Biochemist: Which surface of the target does this antibody Fv cover? The target is large ribosomal subunit protein bL12 from Streptococcus pneumoniae serotype 4.

Target: ALNIENIIAEIKEASILELNDLVKAIEEEFGVTAAAPVAVAAADAADAGAAKDSFDVELTSAGDKKVGVIKVVREITGLGLKEAKELVDGAPALVKEGVATAEAEEIKAKLEEAGASVTLK

Starting binder: VH: QVQLVQSGAEVKKPGSSVKVSCKASGYSETNQQIHWVRQAPGQGLEWMGIIYPKYGSIYYNQRFKGRVTITADESTSTAYMELSSLRSEDTAVYYCARLPFELSPLDYWGQGTLVTVSS VL: DIVMTQTPLSLSVTPGQPASISCRSSQSLDRFKGSYELHWYLQKPGQSPQLLIYKASNRASGVPDRFSGSGSGTDFTLKISRVEAEDVGVYYCMQGDTLPFTFGQGTKLEIK

Co-folded model of the target and the binder:
């Protein structure tokens, strides 16, 4: 039987490299590829504190409600009406670059509520 | 009621810099687009640039050739405009303003900050 | 840059009479029917500008109904149906359609 509490205690004491080795061993033993954050944890834990908190927000498609999407783009970017219309008509196009995760998710939600398709990169 | 309160008048020498502050007060939130507009004595209005602090969006009028820098401090609800390499023709009243926007048709202007550049 | 041209540049009006100010843009501001980023401001003597009309035809809060705006394309008009003493100042149109945003040169309204 699995002793989950002992496993967690050992994981808490392990280095990022040891966790990566554990994930690789699990993948090899069971013939699977982990897509879980743990497999990336050695790099992501070190990088998550430094690199993973910003995104580019791409307007992938404006959908059928371009006028509403244009209004939201203007709200977010401060562009003039002409510039915002050109951005939306030229989708896929970047709306914002290097935005913190919380703001990127908020921007995505606003644009999707207006009818757009949005990709965080 | 929202107010935009600007820093006081300044007298500057040519070649120096000036930094004007614009503090939002009242119950309005700090996440508003702030524009900077200037007016030379006896002249019309000239748009300088815009900042939206929440998303870090900033645009400048290229007529200032990179001499203008607009920043904001969300923790104090304050926007700043810095104009460098001052010339006598930069003598003007500098306004911060929240101009009409389709989703928020409110309009508020600061009281203006006179900057005098003596030649 | 979009150039905004106001006419007249100066206007002297008897109280109670109408006034009309024209603003012409160097490029069309039409993007969607009935929606124009064209705004009107009044700067009273010694004061900051204040919004009168936004998006060509909408009165700002607290603006008397004697003020109205109209227009499309490149031609926009501000009308005052009956000029009052408190209407003295300089009127500016402004476009928020294309960066950099620009103002007209102003129209000074005086009372005869």

Structural biologist: It covers a lysine-rich helical surface and the G78, L79, G80 loop within it. Every structure and binding effect here is a computational judgment, not a measurement. H: and L: mark the binder's heavy and light chains, target residues have no prefix, and numbering is sequential along each chain.

Biochemist: Take Q to R at position H:33 with Q to D at position L:27. Is that a better binder than the parent, our best design so far?

Structural biologist: No, they are predicted to be on par. H:Q33 hydrogen-bonds to the backbone of R74 and E75, while arginine keeps only the E75 bond. L:Q27 merely grazes K82, so probably little is lost when aspartate finds no stable partner. The parent stays.

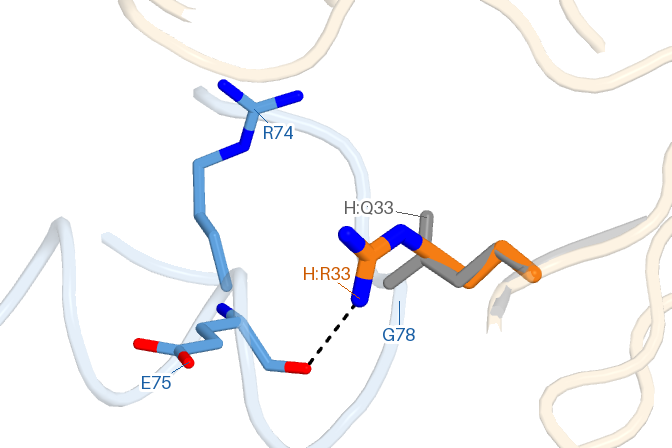
Q to R at position H:33 is overlaid near R74, E75 and G78, with the old side chain gray, the new orange and target residues blue. Each close-up shows one of several predicted models, with close polar atoms joined by dashes; the text counts only contacts that most of the models share.

Biochemist: Give a verdict on Y to K at position H:52: tighter, looser or the same?

Structural biologist: Far looser, by prediction. H:Y52 rests against E75 and I76, whereas the mutant cannot be placed reliably. A flexible, charged chain may be a poor substitute for a ring here.

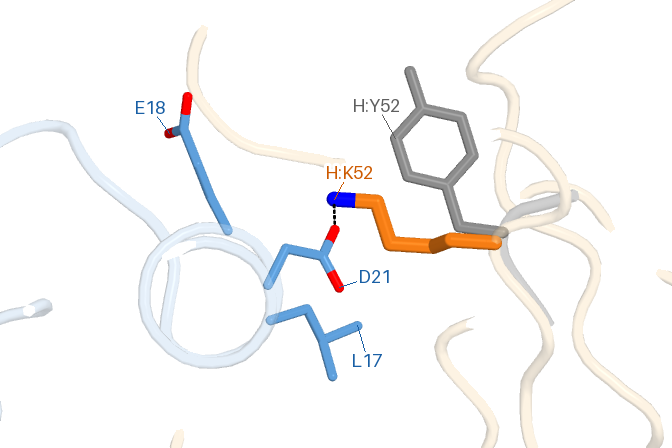
Y to K at position H:52 is shown with L17, E18 and D21, the old binder laid onto the new pose.

Biochemist: Before I order L to D at position H:103, F to L at position L:32 and T to E at position L:98, does that combination hurt binding?

Structural biologist: Yes, predicted binding suffers greatly. In the parent, H:L103 lies against K71 and E75, L:F32 covers V67, I70, L81 and K85, and L:T98 brushes K82 and E83. The mutant has no trustworthy pose. Lost nonpolar packing is plausible, but no single mutation can be blamed.

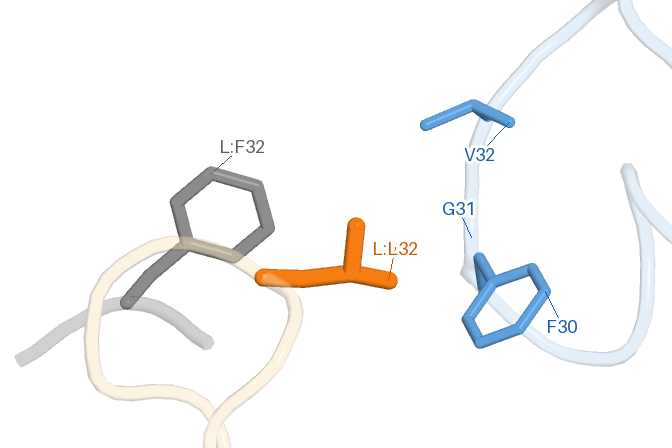
F to L at position L:32 is overlaid with the target's F30, G31 and V32 in view.

Biochemist: Classify K to H at position H:54 with F to K at position H:101: enhancing, neutral or detrimental?

Structural biologist: Strongly detrimental in the model. The parent's H:K54 forms a salt bridge with E106, and H:F101 leans on R74 and E75. The mutant's placement is uncertain, so I cannot say what replaces those contacts.

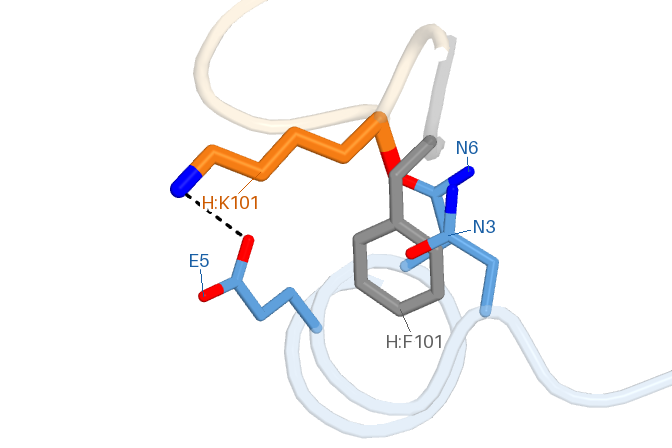
F to K at position H:101 is overlaid with N3, E5 and N6 in view.

Biochemist: Does R to W at position L:31 with L to R at position L:99 gain or lose affinity?

Structural biologist: It gains predicted affinity. Tryptophan gives up L:R31's packing on L81, K82 and K85, but removes a positive charge beside K82 and makes a backbone hydrogen bond to K85. L:R99 keeps leucine's contacts with L79 and E83 and adds a salt bridge to E83. Better charge matching probably helps, and both mutations enter the parent.

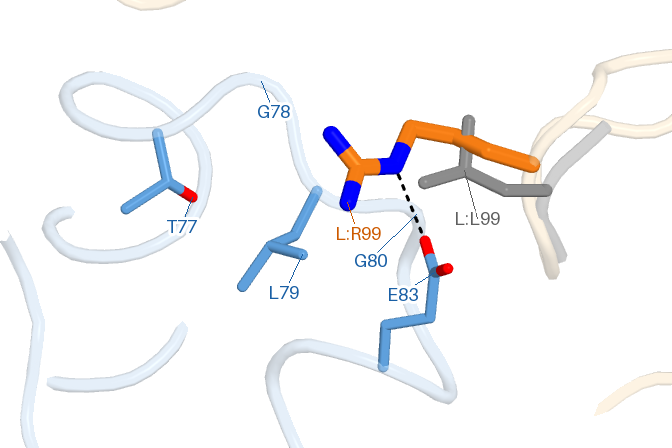
L to R at position L:99 is shown beside L79, G80 and E83.

Biochemist: We are deciding what to keep. Should K to R at position H:54, W to E at position L:31 and K to E at position L:33 make binding worse?

Structural biologist: No, it is expected to improve. L:K33 sits near the like-charged K71, and glutamate turns that into a salt bridge while still touching V67. H:R54 preserves the E106 bridge, and L:E31 the backbone bond to K85. The charge reversal is an attractive explanation, though it is not isolated. All three carry forward.

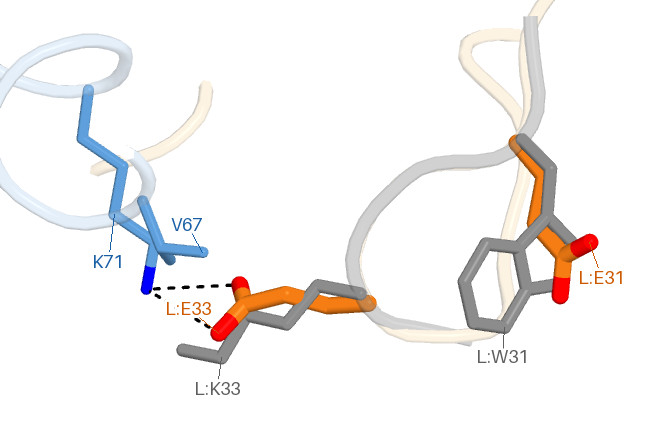
K to E at position L:33 and W to E at position L:31 are shown with V67 and K71.

Biochemist: Does R to L at position L:99 make a better binder than this parent?

Structural biologist: No, a slightly poorer one in the prediction. Leucine retains the packing and backbone bond but loses the E83 salt bridge, suggesting a modest contribution from that charge pair. Arginine stays.

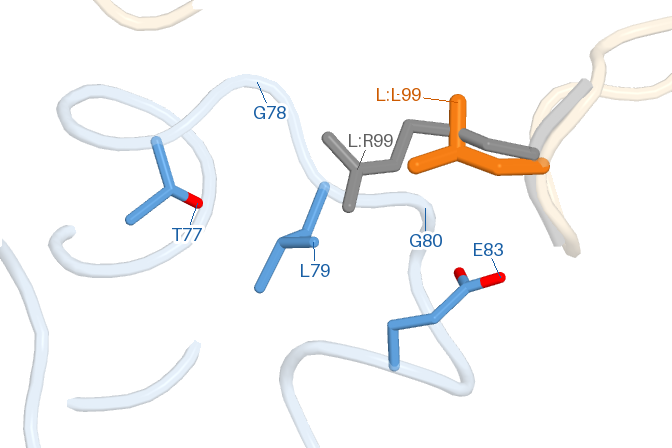
R to L at position L:99 is shown beside L79, G80 and E83.

Biochemist: Your verdict on Y to E at position H:55, E to K at position L:33 and T to R at position L:98?

Structural biologist: Much looser, as computed. In the parent, H:Y55 packs against I76, E106 and I107, L:E33 pairs with K71, and L:T98 touches E83. No dependable pose emerges for the mutant. Losing the ring and placing like charges near E106 and K71 could each contribute.

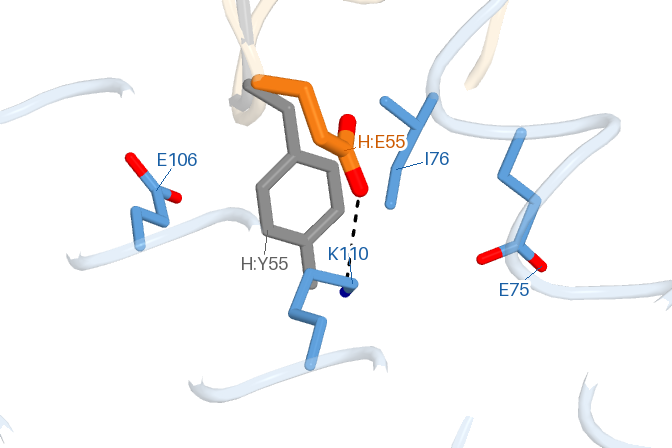
Y to E at position H:55 is overlaid near E75, I76, E106 and K110.

Biochemist: Would E to L at position L:33, T to E at position L:98 and R to L at position L:99 hurt binding?

Structural biologist: Yes, modelled binding suffers badly. The leucines keep local packing but forfeit the bridges to K71 and E83, while L:E98 trades contact with E83 for a bridge to K82. The L:99 mutation alone costs little, so the others, or the combination, probably account for most of the drop.

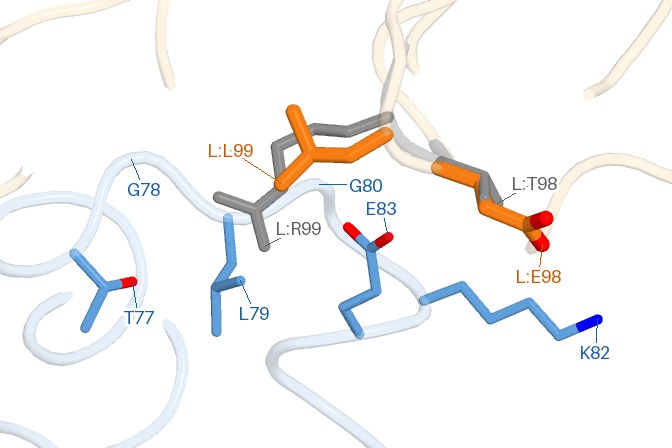
R to L at position L:99 and T to E at position L:98 are shown with L79, K82 and E83.

Biochemist: How would you classify Q to K at position H:33 with D to L at position L:97?

Structural biologist: Strongly detrimental to predicted affinity. Lysine loses the bond to R74's backbone but gains a bridge to E75. Leucine keeps the backbone bonds to L81 and K82 and adds packing. Neighbouring contacts slip, including H:S57's bond to I76, but the contacts do not explain so large a loss.

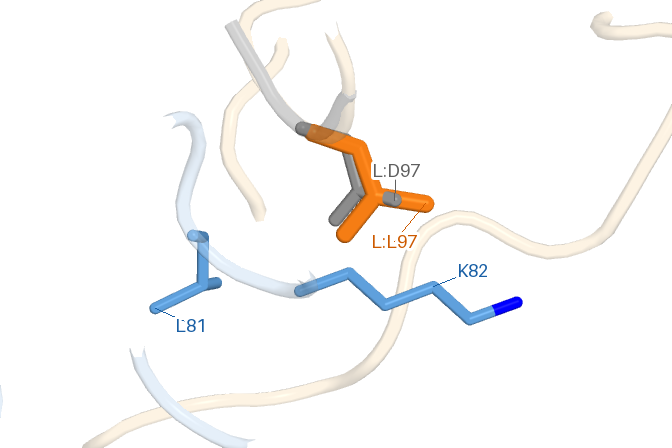
D to L at position L:97 is shown beside L81 and K82.

Biochemist: Is affinity gained or lost with E to H at position L:33, R to H at position L:99 and F to Y at position L:101?

Structural biologist: The model predicts a large loss. L:H33 only skims V67 and K71, L:H99 adds bonds to the backbone of G78 and G80, and L:Y101 meets G80 as phenylalanine does. The K71 and E83 bridges both vanish again, a plausible cause, though tyrosine's effect cannot be separated.

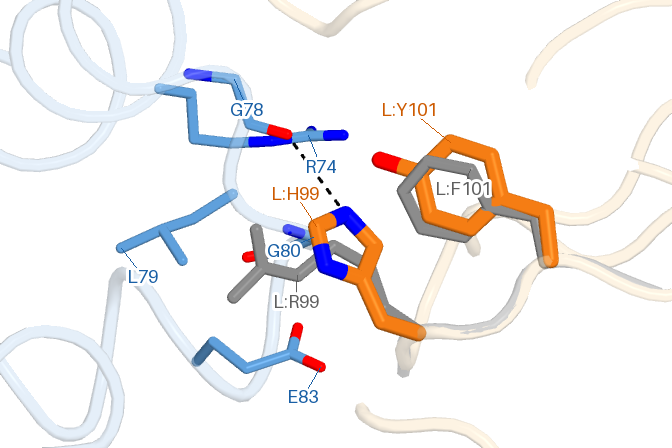
R to H at position L:99 and F to Y at position L:101 are overlaid near G78, G80 and E83.

Biochemist: Should Y to H at position H:52 bind worse than the parent?

Structural biologist: No, it is predicted to bind better, and becomes the parent. Tyrosine presses on E75 and I76, while histidine hardly reaches them, so the contacts do not explain the gain. Given lysine's poor showing here, a compact, largely neutral ring may suit the space.

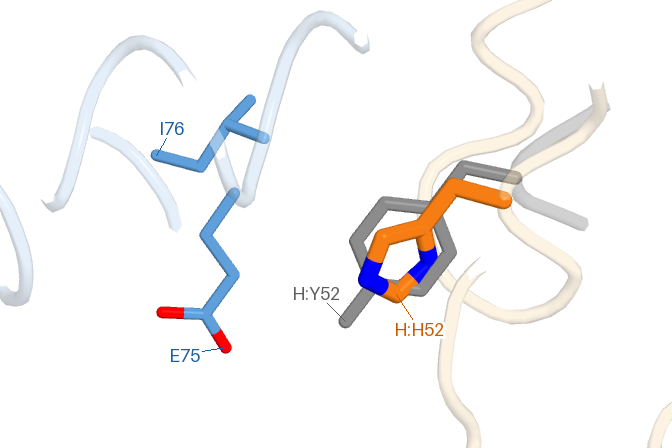
Y to H at position H:52 is shown beside E75 and I76.

Biochemist: Does F to S at position L:101 give a better binder?

Structural biologist: No, a slightly poorer one by prediction. Phenylalanine covers G80, whose lack of a side chain lets a ring approach closely. Serine makes no lasting contact, presumably being too short. The parent stays.

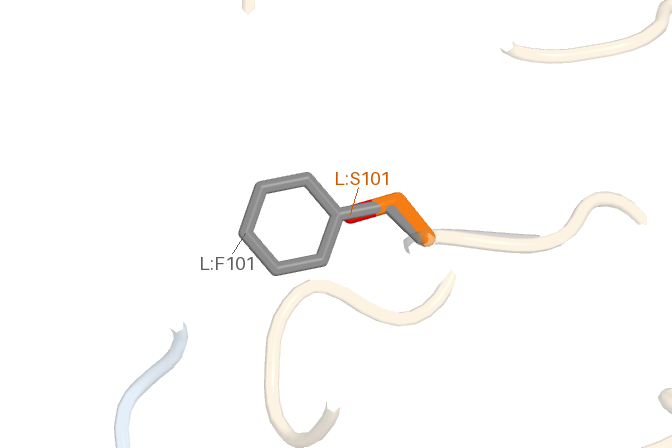
F to S at position L:101 is overlaid, with no target residue close enough to draw.

Biochemist: Tighter, looser or the same for D to E at position L:30 with E to L at position L:31?

Structural biologist: About the same, as modelled. L:E30 keeps the K85 bridge and extends its packing from K82 to L81 and K85, while L:L31 loses the backbone bond to K85. These may offset each other, and neither mutation is kept.

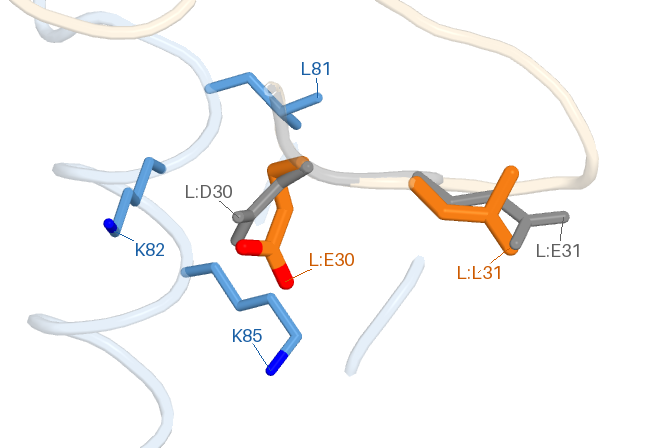
D to E at position L:30 and E to L at position L:31 are overlaid near L81, K82 and K85.

Biochemist: Which design ranks best overall?

Structural biologist: The one carrying H:H52, H:R54, L:E31, L:E33 and L:R99. It is predicted to bind far better than the start, with a confidently modelled interface.

Its sequence: VH: QVQLVQSGAEVKKPGSSVKVSCKASGYSETNQQIHWVRQAPGQGLEWMGIIHPRYGSIYYNQRFKGRVTITADESTSTAYMELSSLRSEDTAVYYCARLPFELSPLDYWGQGTLVTVSS VL: DIVMTQTPLSLSVTPGQPASISCRSSQSLDEFEGSYELHWYLQKPGQSPQLLIYKASNRASGVPDRFSGSGSGTDFTLKISRVEAEDVGVYYCMQGDTRPFTFGQGTKLEIK

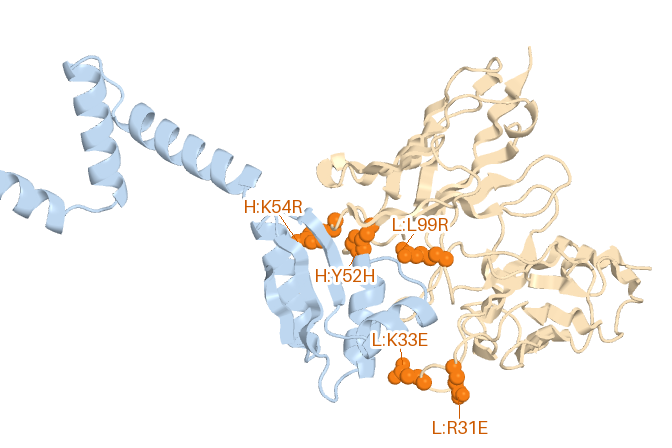
The whole final complex shows the target pale blue, the binder pale orange and side chains differing from the start as orange spheres.

Biochemist: What does this target want from a binder?

Structural biologist: The predictions favor matched charges: acids at L:30, L:33 and L:37 facing K85, K71 and R74, and arginines at L:99 and H:54 facing E83 and E106. Of these, only L:99 is varied alone, and its benefit is slight.

They also favor rings at H:55, H:101, L:32 and L:101, leucine at H:103 for packing, and histidine at H:52. H:Q33 and L:D97 bond to the target's backbone and seem worth keeping. Much of this rests on grouped mutations.

They disfavor lysine at H:52, stripping away nonpolar packing, and apparently positive charges beside K71 or K82. An added salt bridge is no guarantee, since mutants gaining one to E75 or K82 still lose much of their predicted affinity.